The target is the TRAM domain of the ribosomal protein uS12 methylthiotransferase RimO from Carboxydothermus hydrogenoformans.

Target sequence: KALVGKKIPVIVEKKIRGENLYLGRTYMDAPEIDGIIEIKAEKRLKKGQIINVLITDYDIYDLKGEFIN

Starting antibody Fv, with heavy (HC) and light (LC) chains each numbered sequentially: VH: QVQLPESGPRLVKPSETLSLTCSVSGESISEFLYRWTWIRQHPGKGLEWIGNIYYGGNTKYSPSLKTRLTISIDTSKNQFYLRLNSATAADTAVYYCARLRINYSARLRRWPDLDVWGQGTTVTVSS VL: DIVMTQSPLSLPVTPGEPASISCRSSQSVVDSDGRNFLDWYLQKPGQSPQLLIYLASYRFSGVPDRFSGSGSGTYFTLKISRVEAEDVGVYYCMQSRQLPFTFGQGTKVEIK

Here is the predicted structure of the unmutated complex.
């Protein structure tokens, strides 16, 4: 998808045990970006938190990104 | 115990629209790790993936069916739907709904599997 | 589309003996991390398919250890070390490496 390099709002859903990784879902009005966001974050994040994520990669199942703020 | 009963007409006339409903019970359809899937099985033949839908509305369709195919979802009814226009005898099949689960673990990273299937419903396209 | 080809298509077995089913893909089903996106499903008579093996070699929850999967790349094998009467049905391999997901033709395992 053409989202690599864009910053999008993401809702944090869970932490992947043993890693600095979280799973989230896109937080948008339209369903154009629906899927799982794998989030690399150095800070501790909470379920339900809305964060901004820089999208760095994609796959048929999910997007990958880094926590910004 | 998650169940995915399929429902809809068993007989469809050629050129008409094949329409099916999958009713999700035992869990909410609004889950970000799942994709709600239609698969069919032709008489005496194998399985064919039709497509799936994310509860937010995004769809993925088999290229061979894409021009005739609509998959939709109603989260308030916990249901998703298959519509296949301009039916022909080639569309005669057992139709399954299934849950595609996208799994994550630190060791295996991510992988999809079809871990829950409906019981299947037979649709015959015949005059 | 990735074409999945199973062999044999019909496999009569005697209970207590081993069985082996092969699956070939027209393209690699391996990602850059070496994971094989190849699953095995069993459809028992009158039932819906059920997942047996994921990622080529991992048994799904509740699947007996007489079932094992192996292979890599484009060639995969499902083995049943000692066939039981409840193992009859049609076995399908499926690739999930790319869309559309595609299945093999099925291998019908039946008691002879």
């Amino acid at each position: 998808k053409a989202l690599v390099g864009k910053k999008i709002p993401v809702i944090v859903e869970k932490k992947i045990r043993g890693e600095n990784l979280y799973l989230g879902r896109t937080y948008m009005d339209a369903p154009e970006i629906d899927g799982i966001i794998e989030i690399k974050a150095e800070k501790r994040l909470k379920k339900g938190q809305i964060i901004n994520v820089l999208i760095t990669d994609y796959d048929i199942y999910d997007l990958k990104g880094e926590f910004i703020n | 115990q998650v169940q995915l009963p399929e429902s809809g007409p068993r007989l469809v006339k050629p050129s008409e629209t094949l329409s099916l409903t999958c009713s999700v019970s035992g869990e909410s359809i609004s889950e970000f790790l799942y994709r709600w899937t239609w698969i069919r099985q032709h008489p005496g033949k194998g399985l064919e993936w039709i497509g799936n839908i994310y509860y937010g509305g995004n769809t993925k369709y088999s290229p061979s069916l894409k021009t005739r195919l609509t998959i939709s979802i109603d989260t308030s009814k916990n249901q998703f739907y298959l519509r296949l226009n301009s039916a022909t005898a080639a569309d005669t099949a057992v139709y399954y709904c299934a849950r595609l689960r996208i799994n994550y673990s630190a060791r295996l990273r991510r992988w999809p599997d079809l871990d829950v299937w409906g019981q299947g419903t037979t649709v015959t396209v015949s005059s | 589309d990735i074409v999945m080809t199973q062999s044999p298509l019909s496999l009569p077995v005697t209970p207590g003996e081993p069985a082996s089913i092969s699956c070939r893909s027209s393209q690699s089903v391996v990602d850059s991390d070496g994971r094989n996106f190849l699953d095995w499903y069993l459809q028992k008579p009158g039932q819906s398919p059920q997942l047996l093996i994921y990622l080529a070699s991992y048994r799904f929850s509740g699947v007996p250890d007489r079932f094992s999967g192996s292979g890599s790349g484009t060639y995969f094998t499902l083995k049943i070390s000692r066939v039981e009467a409840e193992d009859v049905g049609v076995y399908y391999c499926m690739q999930s490496r790319q869309l559309p997901f595609t299945f093999g033709q099925g291998t019908k395992v039946e008691i002879k």

All structures and binding outcomes described here are computational predictions, not measurements.

The first variant combines HC F32L, HC Y54F and LC F101M. HC F32 rests against target E13, L23, G24, R25 and I36, HC Y54 against target D34 and G35, and LC F101 against target Y61. Predicted affinity decreases, so the starting sequence remains the working design. The variant cannot be placed reliably on the target, though leucine plausibly covers less of the broad patch under HC F32.

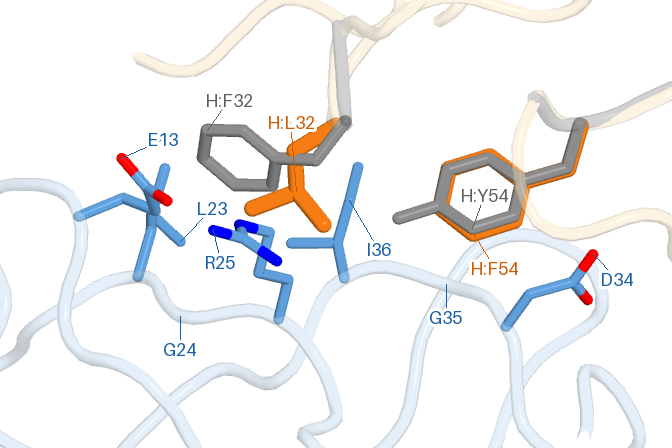
HC F32L and Y54F, overlaid on the earlier pose near target L23, R25, D34 and I36, with old side chains gray, new ones orange and target residues blue. Each close-up shows one of several predicted models, with close polar atoms joined by dashes; some don't hold up in repeat predictions, and the text doesn't count them.

Next, HC Y54R is paired with HC Y104M. In CDR-H3, HC Y104 lies on target I16, L23 and I36 and hydrogen-bonds to target D62. The result is a large predicted loss, with no dependable binding geometry. Tyrosine offers a ring for nonpolar surface and a hydroxyl for the acid beside it, and methionine has neither.

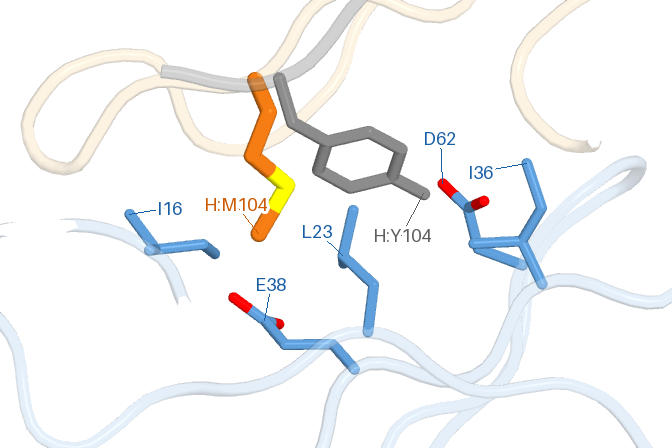
HC Y104M with target I16, L23, I36 and D62.

HC K60L, Y104W and P112E edit a lysine that grazes target I60, the same tyrosine, and a proline resting on target Y61. Predicted affinity decreases. HC L60 reaches target Y61, but HC E112 hardly does. HC W104 keeps the nonpolar contacts and adds target E38, yet loses the bond to D62, while HC R110 loses its salt bridge to target D59. The missing polar contacts may outweigh the added packing.

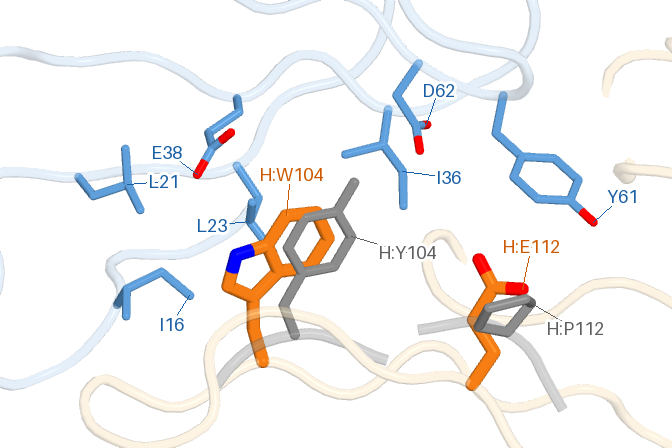
HC Y104W and P112E with target I16, L23, I36, E38, Y61 and D62.

HC L33R replaces a leucine that touches target I36, and LC F101L replaces the ring against target Y61. A large predicted loss follows, and the binding position becomes uncertain. Putting a charge against isoleucine is a likely cost, although the LC edit could also contribute.

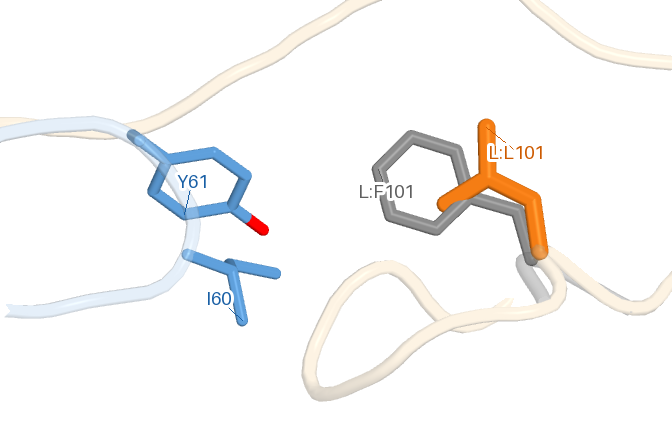
LC F101L, overlaid on the earlier pose beside target I60 and Y61.

HC Y54R and Y104I change the tyrosines facing target D34 and D62, respectively, while LC L99H changes a residue that brushes target I60. Predicted affinity decreases sharply, leaving no trustworthy pose. Isoleucine preserves nonpolar character at HC 104, but probably lacks the reach and certainly lacks the hydroxyl.

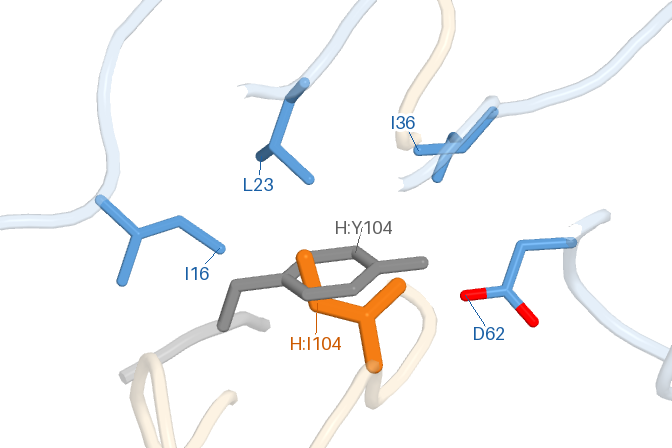
HC Y104I, overlaid on the earlier pose with target I16, L23, I36 and D62.

Another variant joins HC Y104K to HC R110K. Both original residues engage target D62, and the arginine also forms a salt bridge with target D59, close to the like charge of target K64. This brings a large predicted loss and an unresolved interface. Lysine may suit the nonpolar patch at HC 104 poorly, and it bridges neighboring acids less readily than arginine's broad guanidinium group.

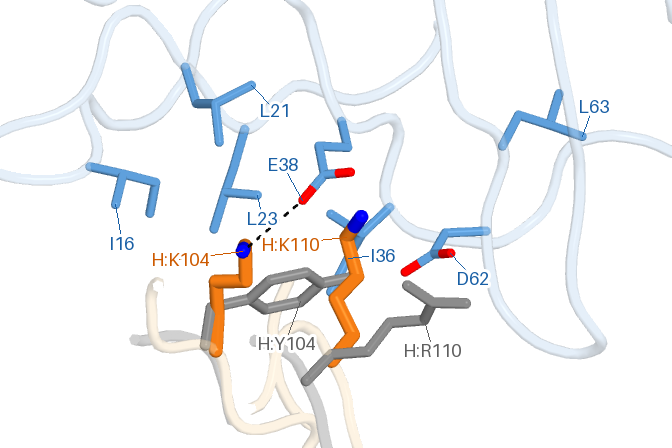
HC R110K and Y104K with target I16, L23, I36 and D62.

HC Y104K appears again with HC Y54F and R110N, changing the contacts with the nonpolar patch, target D34 and the acidic pair D59 and D62. The predicted loss is again large, with no reliable pose. Asparagine is short and neutral, so it cannot reproduce the arginine's salt bridges.

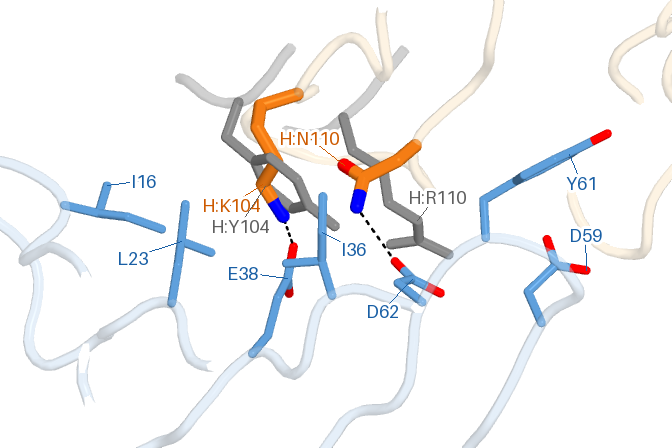
HC R110N and Y104K with target I16, L23, I36, D59 and D62.

HC L33W, Y54H and Y104F place different rings at sites touching target I36, the D34 loop and the patch beside D62. Predicted affinity decreases greatly, and the antibody finds no convincing placement. Phenylalanine gives up the bond to target D62, but a crowded tryptophan or the histidine could equally be responsible.

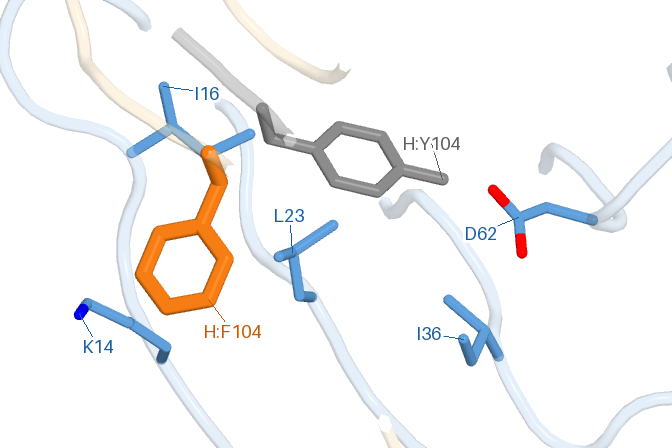
HC Y104F with target I16, L23, I36 and D62.

HC Y54F is next combined with HC I102W and R110Y. HC I102 contacts target I36 and Y61, while the other two sites face target aspartates. The outcome is a large predicted loss without a credible pose. Tryptophan may overfill the isoleucine's space, and tyrosine removes a positive charge from an acidic surface.

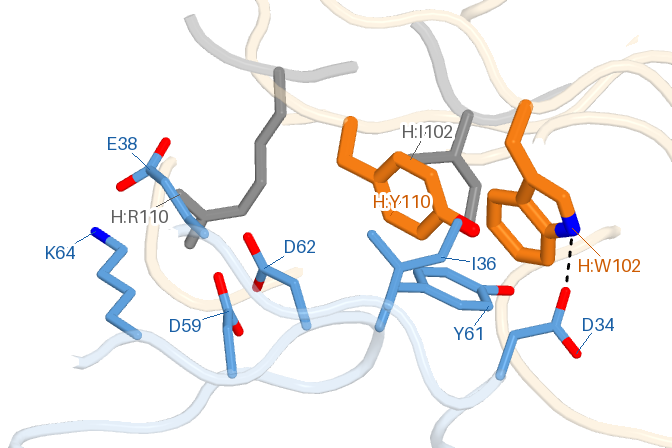
HC R110Y and I102W with target I36, D59, Y61 and D62.

HC R101L and LC V30L alter residues with no consistent target contact, and the accompanying LC F101Y alters the ring on target Y61. Predicted affinity decreases. LC Y101 only skims Y61, and HC I102 loses contact with it. HC R35 gains a salt bridge to target D34, but HC Y54 leaves that residue. Looser packing around Y61 may explain the net cost.

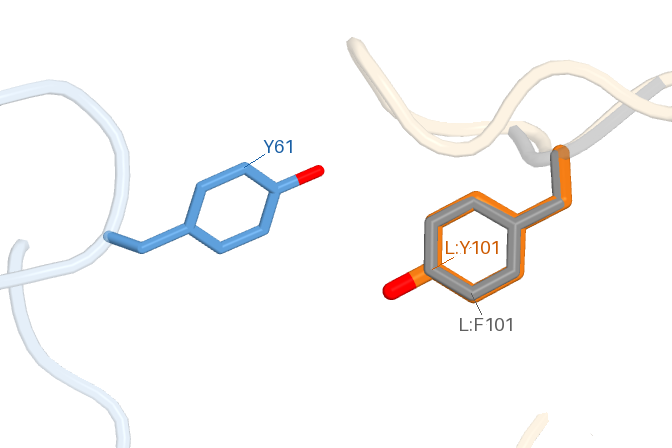
LC F101Y beside target Y61, with the old binder overlaid on the new pose.

HC Y54N and LC F101H replace the rings lying against target D34 and G35 and against target Y61. The result is a large predicted gain, and this variant becomes the working design. HC N54 hydrogen-bonds to the backbone of D34, while LC H101 both packs against Y61 and hydrogen-bonds to it. HC N52 also bonds to Y61, HC R35 settles against it, and HC Y55 meets target R25, although HC P112 and LC S96 lose their Y61 contacts. Compact polar side chains seem to suit these sites, but the two edits share the credit.

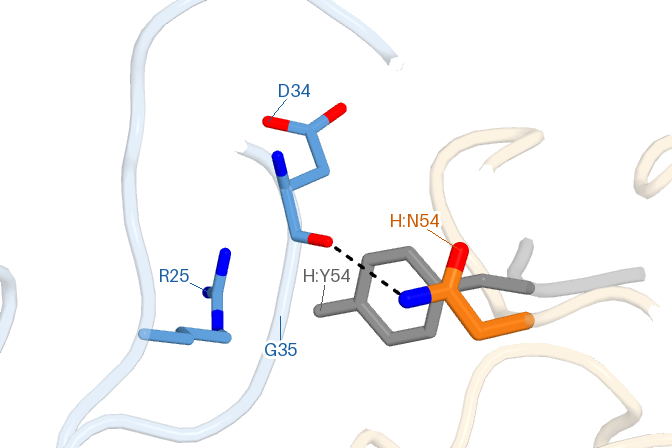
HC Y54N with target R25, D34 and G35.

On this background come HC K60I, HC Y104W and LC R97H. HC K60 now rests on target Y61, HC Y104 retains its patch and its bond to target D62, and LC R97 grazes target I60. Predicted affinity decreases. The edits at HC 60 and LC 97 change little in contact, whereas HC W104 touches target E38 and D62 without the hydrogen bond. This again suggests that extra ring area is a poor substitute for the hydroxyl.

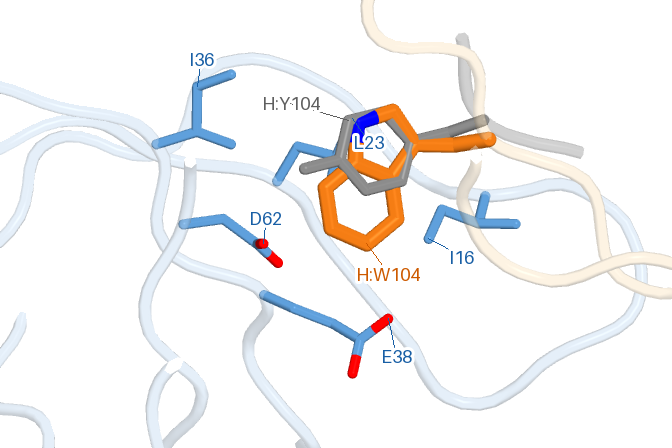
HC Y104W with target I16, L23, I36, E38 and D62.

HC R35V and LC Q98K edit an arginine against target Y61 and a glutamine at the edge of target I60. They give a predicted loss. The valine still touches Y61, while the lysine makes no lasting contact. New hydrogen bonds form elsewhere, but HC L33 leaves target I36 and HC Y104 loses its bond to target D62, so the cost may be indirect.

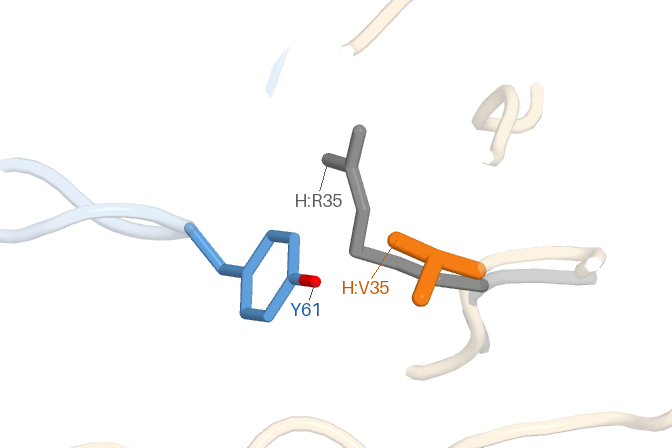
HC R35V beside target Y61.

HC N54Y and LC H101Y put tyrosines in place of the residues bonded to the target D34 backbone and to target Y61. Predicted affinity decreases steeply. The antibody shifts, and HC Y54 merely brushes target R25. LC Y101 still hydrogen-bonds to Y61 but no longer packs on it, and HC R35 and N52 lose their contacts there. The larger rings apparently cannot preserve the close fit.

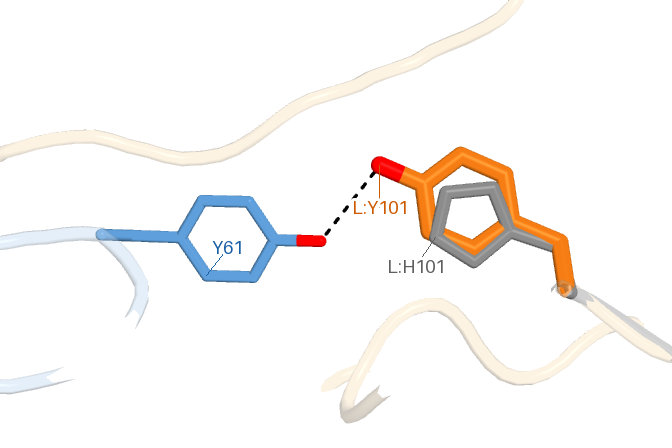
LC H101Y beside target Y61, with the old binder overlaid on the new pose.

HC G56S and S105T change residues lightly touching target P31 and D34 and target I16, respectively, while LC H101F replaces the histidine bonded to target Y61. There is a predicted loss. HC S56 gains a bond to D34, and HC T105 stays peripheral. LC F101 keeps the packing but cannot hydrogen-bond, which supports a role for histidine's polarity without isolating it.

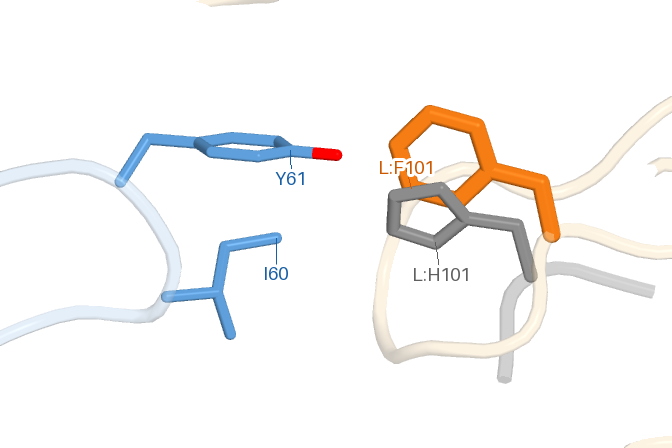
LC H101F with target I60 and Y61.

HC R110Q and LC L99A act on the arginine bridging target D59 and D62 and the leucine now against target I60. The predicted loss is large. Alanine still touches I60, but glutamine disengages, and HC Y104 loses its contact with target I16 and its bond to D62. A new salt bridge from LC R97 to D59 does not compensate. The arginine probably helps hold CDR-H3 in place.

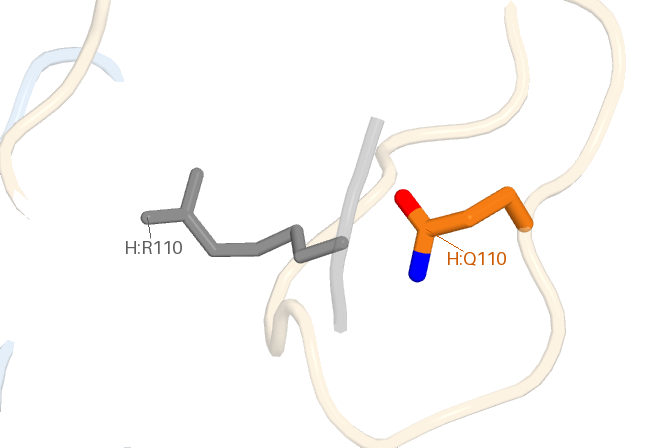
HC R110Q, with the old binder overlaid on the new pose and no target residue near enough to draw.

HC P112F, HC D113L and LC R35K all change residues without persistent target contacts in the working design. Predicted affinity increases, and the edits are kept. HC F112 packs against target I60 and Y61, while the other two stay off the target. Salt bridges appear from HC R109 to target E38, despite nearby target K64, and from LC R97 to target D59. The added nonpolar packing is the most direct explanation, though the other edits may influence loop shape.

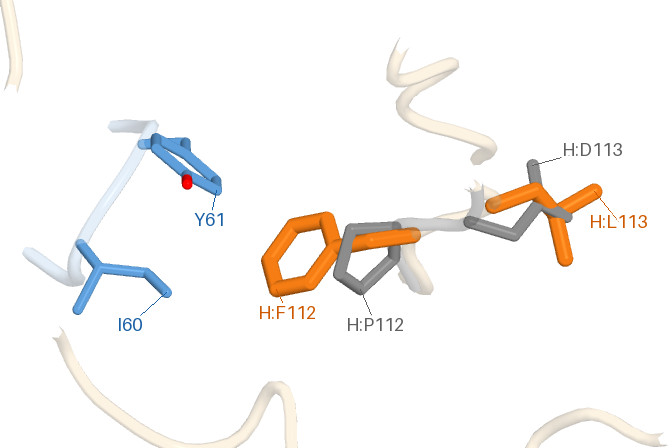
HC P112F and D113L with target I60 and Y61.

This is the best design overall, carrying HC Y54N, P112F and D113L with LC R35K and F101H. It shows a large predicted gain over the start, with moderate confidence in the modelled interface.

Final sequence: VH: QVQLPESGPRLVKPSETLSLTCSVSGESISEFLYRWTWIRQHPGKGLEWIGNINYGGNTKYSPSLKTRLTISIDTSKNQFYLRLNSATAADTAVYYCARLRINYSARLRRWFLLDVWGQGTTVTVSS VL: DIVMTQSPLSLPVTPGEPASISCRSSQSVVDSDGKNFLDWYLQKPGQSPQLLIYLASYRFSGVPDRFSGSGSGTYFTLKISRVEAEDVGVYYCMQSRQLPHTFGQGTKVEIK

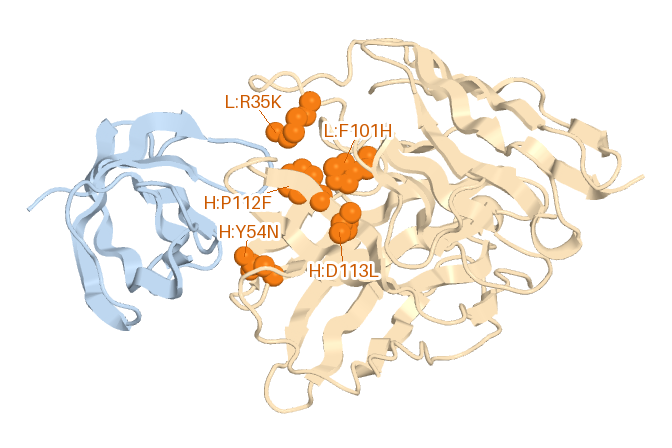
The whole final complex, with the target pale blue, the binder pale orange and side chains that differ from the start as orange spheres.

The predictions favor a binder that surrounds target Y61 with both packing and hydrogen bonds: histidine at LC 101, asparagine at HC 52, and nonpolar support from HC I102, HC F112 and LC L99. The target surface formed by I16, L23 and I36 suits HC F32, L33 and Y104, with the tyrosine's hydroxyl reaching target D62. Target D59 and D62 favor arginine at HC 110, and the target D34 backbone favors a small polar partner such as HC N54.

The changes to avoid are placing charge on the nonpolar patch, replacing HC Y104 or R110, and putting bulky rings at HC 54 or tyrosine at LC 101. Every variant combines edits, so these preferences are inferred from patterns rather than established one residue at a time.